Q: The target is 2-phospho-L-lactate guanylyltransferase from Actinomycetes: MQGTVYTFETDSREGVVLLDDGSPVPFDAAAFDAGGMRFLRPGQRVRMTLDPAGGRVVLVTLHTLPDPLR

The starting binder is a nanobody: QVQLQESGGGLVQAGGSLRLSCTTSGFTSNNYIVSWFRQAPGEEREFVGAIFRNLDNTYYADSVKGRFTISRDNAKNTFYLQMNSLKTEDTAVYYCAAYILESKRPPDYAYWGQGTQVTVSS

Here is the predicted structure of the unmutated complex.
Amino acid sequence: MQGTVYTFETDSREGVVLLDDGSPVPFDAAAFDAGGMRFLRPGQRVRMTLDPAGGRVVLVTLHTLPDPLR
Amino acid sequence: QVQLQESGGGLVQAGGSLRLSCTTSGFTSNNYIVSWFRQAPGEEREFVGAIFRNLDNTYYADSVKGRFTISRDNAKNTFYLQMNSLKTEDTAVYYCAAYILESKRPPDYAYWGQGTQVTVSS
């Protein structure tokens, strides 16, 4: 799923993404760290991967980047 | 019970300004986001912008960026949409909605107001 970064807190590495319909999607440090970026800025386009079992965000990265290698 | 009520809609000439209000009640926490939407007859609902209850960070759709400003008054539990340089294509019913951020997954639903009509004449 894709959206636009609304907030990102550098110390906690948590934030919120807004989907194109305005729905907020929170993410945590583990999801951010899996995406291989150093930080995010409001307005950046990102893609997210949800855990199939729980709907929890497990990956956040720039929407054009491939998933990072292990 | 979470409730949202819009007010301040009306008729305004193109180039004019109008301020909408969204009064909220019934929230059990301050961890929520308020978003503004609009819908013209026969069209899909369009996101306008958003603000946190507890943060001043705002976000706007490209179609309104630079013309619309979102703010809030926490003492009054009220969120504002200031609309400037209005165009006829801004004519729509405007809604406020709230999403409660309780977990690390997307909220299942939003709470909606009833809407307020804005009509921009040429």

Where is the site?

A: It spans target strands carrying Thr4, Tyr6, Thr7, Glu14 to Val16, Leu18, Gly22 to Phe27 and Leu50, plus loop residues Asp20, Asp21, Asp28 and Gly55 to Val57. Numbering runs sequentially along each chain, without an antibody scheme. All structures and binding effects here are computed, not measured.

Q: What does Ile33Trp do in the binder's CDR1?

A: The start has no reliable pose, so Ile33 has no assignable contacts. The mutation is predicted to be deleterious. The pose stays uncertain, leaving no structural explanation.

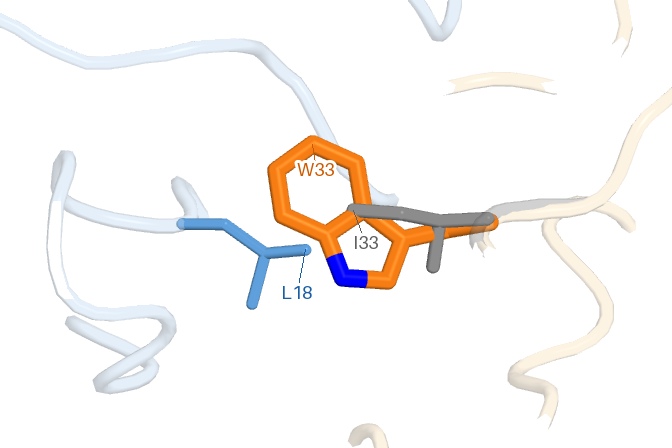
Ile33Trp near target Leu18, with the old binder overlaid on the new pose; old side chains are gray, new ones orange and target residues blue. Throughout, dashed lines are the polar contacts of just the one model drawn; the text follows the consensus of the predictions, so the two can differ.

Q: And Phe52Met in CDR2, where the old contacts are equally unknown?

A: Computed binding goes up, and this candidate becomes the incumbent. Met52 lies against target Tyr6 and hydrogen-bonds to it through its own backbone. A flexible side chain may settle there more easily than a rigid ring.

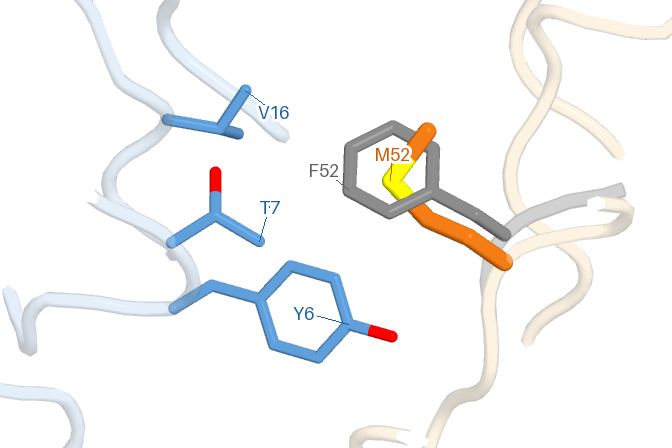
Phe52Met with target Tyr6, Thr7 and Val16.

Q: In CDR3, Ser103 only grazes target Pro26. What about Ser103Tyr?

A: The calculation disfavors it. The tyrosine finds no lasting partner, although binder Lys104 now meets target Asp28. The loop in this form probably cannot seat the ring.

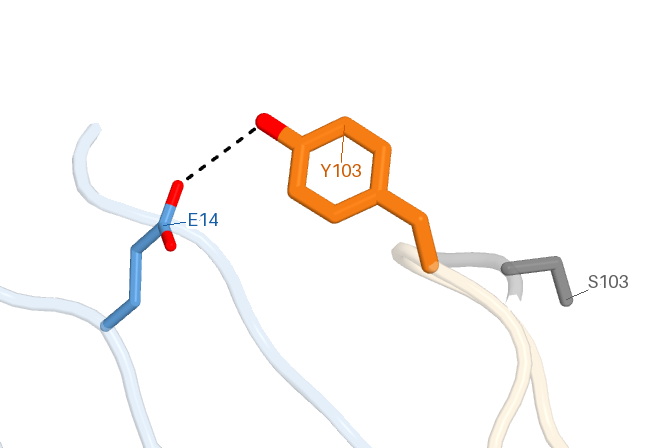
Ser103Tyr with target Glu14.

Q: Lys104 rests against target Arg56. How does Lys104Gly fare?

A: It brings a large predicted gain and joins Met52 in the incumbent. Gly104 forms a backbone-to-backbone hydrogen bond with target Val57. Binder Leu101 reaches target Pro26 and binder Ser103 hydrogen-bonds to target Glu14, while contacts with target Ser23 and Val25 lapse. Removing the side chain plausibly lets the main chain approach more closely.

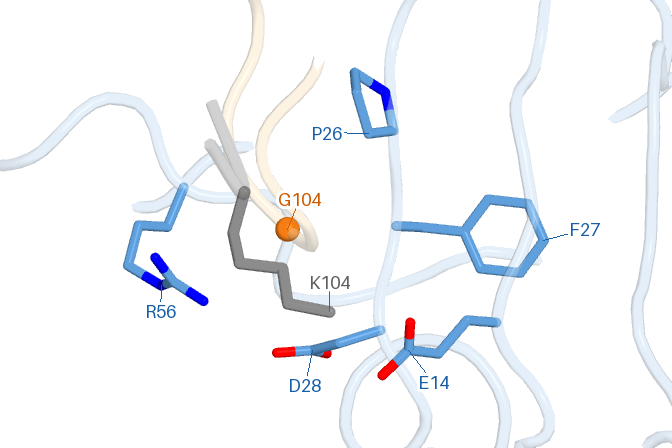
Lys104Gly with target Glu14, Pro26, Asp28 and Arg56.

Q: Given that backbone bond to target Val57, what follows from Gly104Asn?

A: Computed binding goes down. Asn104 keeps the bond, touches target Phe27, Asp28 and Arg56, and hydrogen-bonds to Asp28, but binder Ser103 loses its bond to target Glu14. The added contacts apparently fail to repay the cost of accommodating a side chain.

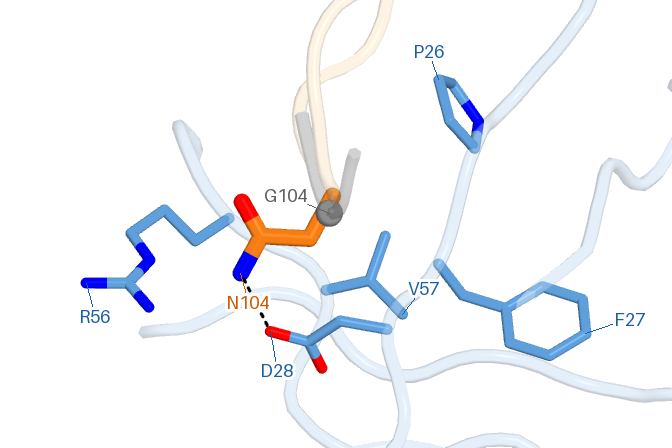
Gly104Asn with target Phe27, Asp28, Arg56 and Val57.

Q: And Gly104Leu, replacing the same glycine?

A: The predicted loss is large. Leu104 leans on target Asp28 and Arg56, and the hydrogen bonds to target Val57 and Glu14 disappear. Glycine outranks lysine, asparagine and leucine here, suggesting a need for its small size or backbone freedom.

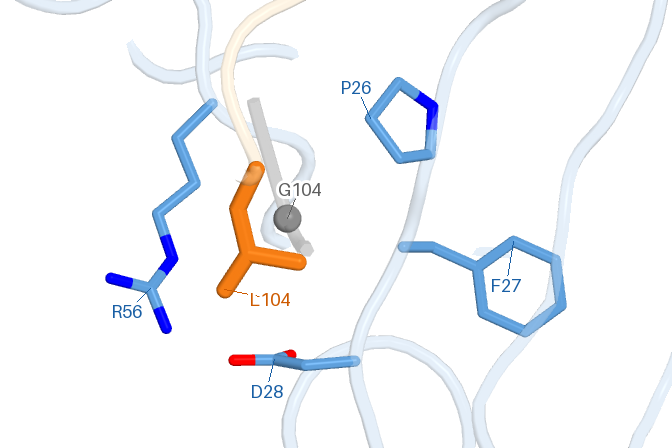
Gly104Leu with target Pro26, Phe27, Asp28 and Arg56.

Q: Ala50 in CDR2 makes faint contact with target Tyr6 and Leu18. What about Ala50Met?

A: It is strongly disfavored by the calculation. Methionine packs against both residues, so contacts alone do not explain the result. Crowding is one possibility.

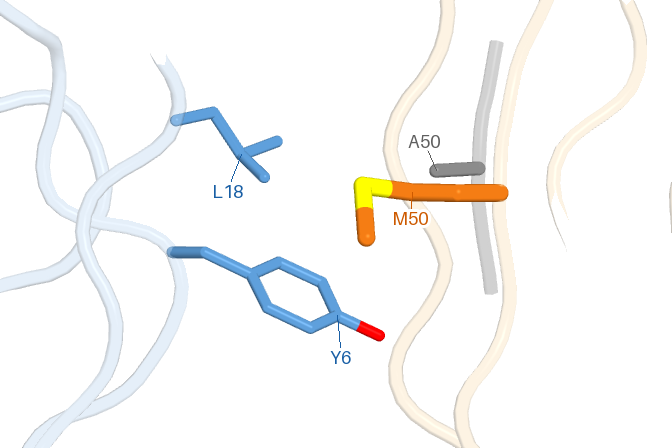
Ala50Met with target Tyr6 and Leu18.

Q: Pro106 in CDR3 sits against target Leu50. What does Pro106Phe do?

A: It is predicted to be deleterious. Phe106 instead touches target Leu19, Val25 and Gly55, with a backbone hydrogen bond to Gly55. Proline's hold on the loop's shape may matter more than these additions.

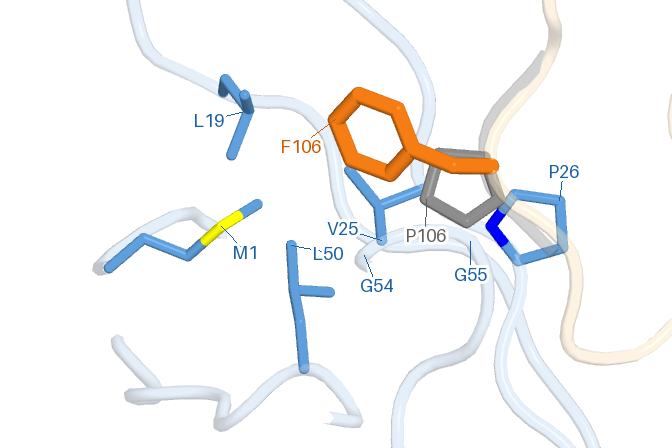
Pro106Phe with target Leu19, Val25, Leu50 and Gly55.

Q: Its neighbor Arg105 hydrogen-bonds to the backbone of target Gly54. How about Arg105Gly?

A: Computed binding falls sharply. Gly105 has no stable contact, and the pose moves, gaining hydrogen bonds to target Tyr6 and Gly22 but losing packing at target Thr7 and Pro24. Arginine may help keep the whole binder in register.

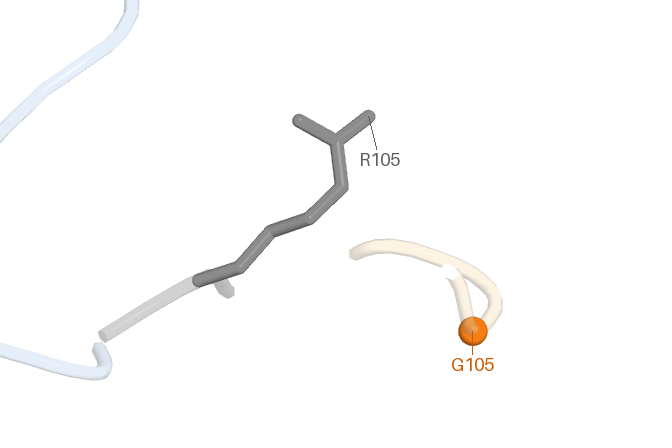
Arg105Gly, with the old binder overlaid on the new pose and no target residue near enough to draw.

Q: Met52 engages target Tyr6, and Ser103 hydrogen-bonds to target Glu14 and Arg56. What happens with Met52Leu/Ser103Arg?

A: The pair gives a large predicted loss, and the binder can no longer be placed reliably. Branching at 52 or a long charged side chain at 103 could be responsible, but their effects cannot be separated.

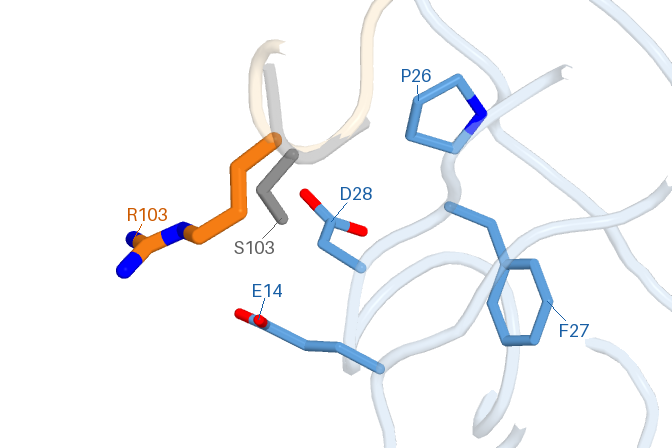
Ser103Arg with target Glu14, Pro26, Phe27 and Asp28.

Q: Glu102 in CDR3 just brushes target Pro26. What about Glu102Tyr?

A: It is predicted to be neutral, so the incumbent stays. Tyrosine makes the same marginal contact, which suggests this side chain contributes little to the interface.

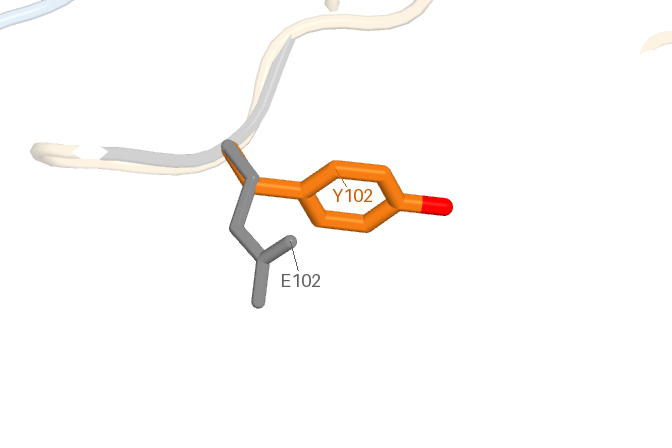
Glu102Tyr, with no target residue near enough to draw.

Q: Tyr99 in CDR3 lies against target Pro24. How does Tyr99Pro fare?

A: The calculation strongly disfavors it, and no dependable pose emerges. Proline removes both an aromatic ring and a backbone hydrogen-bond donor, so it may spoil the packing and distort the base of the loop.

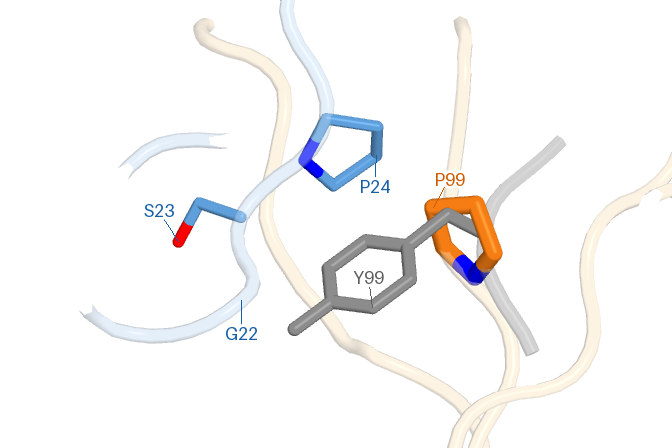
Tyr99Pro overlaid on the earlier pose, with target Gly22, Ser23 and Pro24.

Q: Ile51 in CDR2 hardly reaches target Tyr6. What does Ile51Leu change?

A: Computed binding is essentially unchanged, and Ile51 is kept. Leucine remains just as peripheral, as might be expected of a conservative swap, though binder Asn57 gains a hydrogen bond to the backbone of target Tyr6.

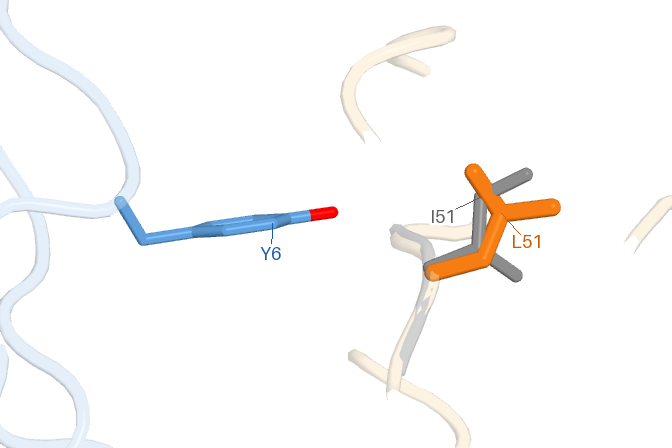
Ile51Leu with target Tyr6.

Q: In the incumbent, Ile33 contacts target Tyr6 and Pro24. What about Ile33Ala?

A: It is predicted to be strongly deleterious. Alanine keeps only Pro24. Elsewhere, contacts form with target Val16, Leu18 and Ser23, while those with Asp21 and Thr7 are lost. Isoleucine seems sized to bridge the two rings, whereas tryptophan, in the starting background, may be too bulky.

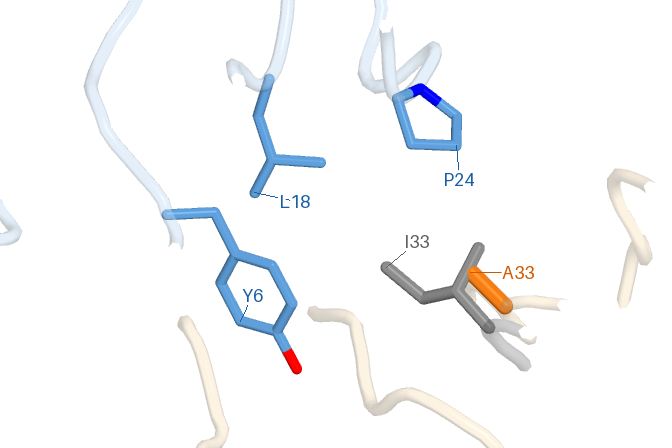
Ile33Ala with target Tyr6, Leu18 and Pro24.

Q: Leu55 in CDR2 touches target Thr7, and Ser103 still bonds to target Glu14 and Arg56. What does Leu55Tyr/Ser103Tyr do?

A: The calculation favors it, and both mutations enter the incumbent. Tyr55 covers target Tyr6 and Thr7, while Tyr103 spreads over target Glu14, Gly15, Pro26, Phe27 and Asp28. Target Pro26 trades its contact with binder Leu101 for one with binder Pro107 and gains a backbone bond to Gly104.

Ser103Tyr alone is disfavored beside Lys104, so Gly104 may now make room for the ring. Tyr55 could also be carrying the gain, and neither mutation can take sole credit.

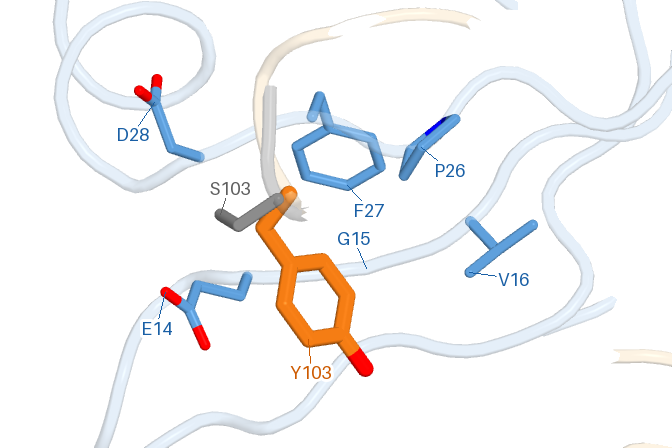
Ser103Tyr with target Glu14, Gly15, Pro26, Phe27 and Asp28.

Q: Leu101 in CDR3 still rests on target Pro24. How about Leu101Asp?

A: Computed binding drops steeply, and the pose becomes uncertain. A carboxylate is probably costly to bury against a nonpolar proline ring.

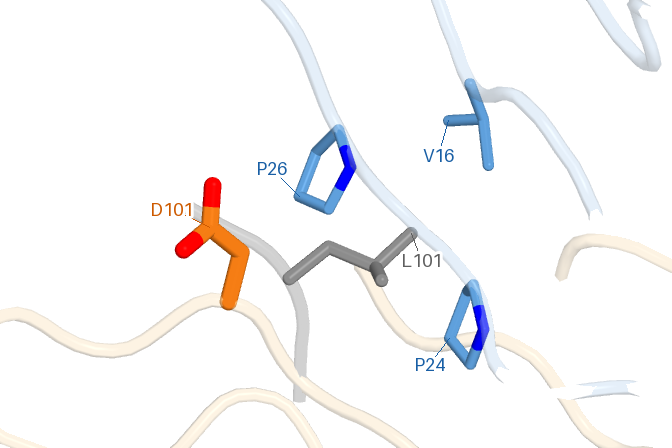
Leu101Asp overlaid on the earlier pose, with target Val16, Pro24 and Pro26.

Q: Tyr103 covers the patch around target Glu14 and Pro26. What follows from Tyr103Lys?

A: The result is a predicted loss. Lysine forms a salt bridge with Glu14 and a backbone hydrogen bond to target Arg56, but gives up the ring's other contacts, and binder Leu101 replaces Pro107 against Pro26. In this background, broad packing appears to be worth more than a charge pair.

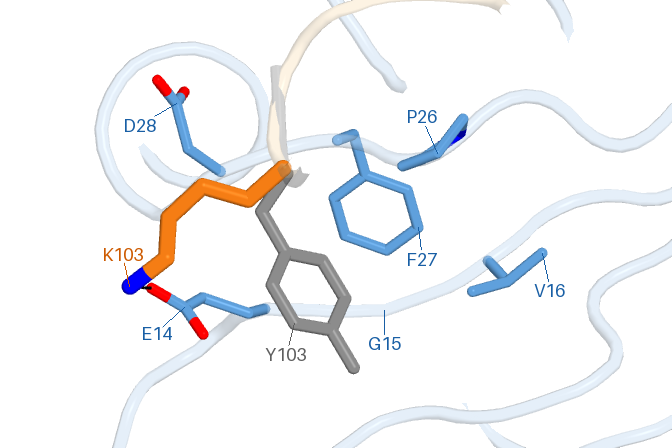
Tyr103Lys with target Glu14, Gly15, Pro26, Phe27 and Asp28.

Q: Ser35 in CDR1 skims target Gly22. What about Ser35Tyr?

A: It is heavily disfavored by the calculation. Tyr35 touches target Gly22 and Pro24 and hydrogen-bonds to the Gly22 backbone, so the contacts leave the loss unexplained. The ring may be too large for the space.

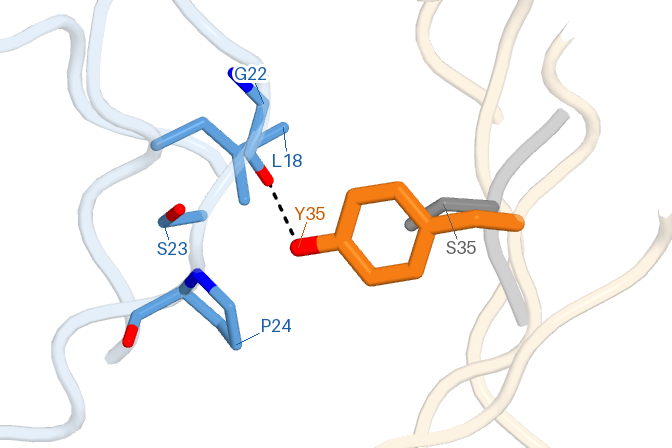
Ser35Tyr with target Leu18, Gly22, Ser23 and Pro24.

Q: Which candidate ranks highest overall?

A: The one carrying Phe52Met/Leu55Tyr/Ser103Tyr/Lys104Gly, with a confidently modelled interface and predicted binding far above the start: QVQLQESGGGLVQAGGSLRLSCTTSGFTSNNYIVSWFRQAPGEEREFVGAIMRNYDNTYYADSVKGRFTISRDNAKNTFYLQMNSLKTEDTAVYYCAAYILEYGRPPDYAYWGQGTQVTVSS

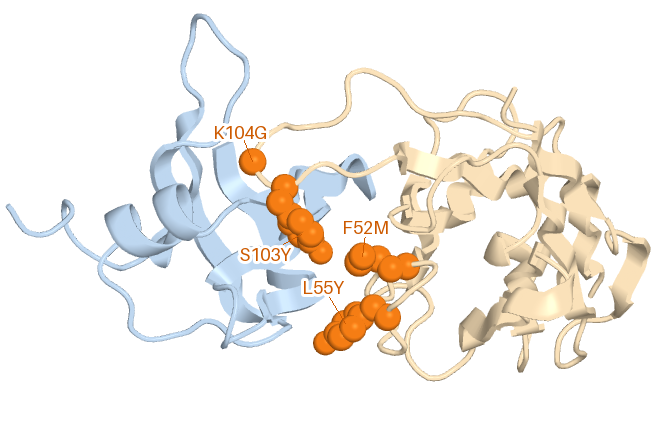
The final complex, with the target pale blue, the binder pale orange and side chains that differ from the start as orange spheres.

Q: What does this target want from a binder?

A: The predictions favor nonpolar and aromatic cover for two target rings. Tyr6 takes binder Ile33, Met52, Tyr55 and Tyr59, with backbone hydrogen bonds from Met52 and Asn57. Pro24 takes binder Ile33, Tyr99, Leu101 and Pro107. Framework Phe47 adds contact with target Asp21 and Gly22.

In CDR3, they favor glycine at 104 for backbone pairing with target Pro26 and Val57, tyrosine at 103 in the company of Gly104 and Tyr55, arginine at 105, and proline at 106 against target Leu50 and Val57. Binder positions 51 and 102 each tolerate the one substitution examined.

They disfavor bulk at binder positions 35 and 50, a much smaller or larger residue at 33, proline at 99, negative charge at 101 and side chains at 104, even where the model shows extra contacts.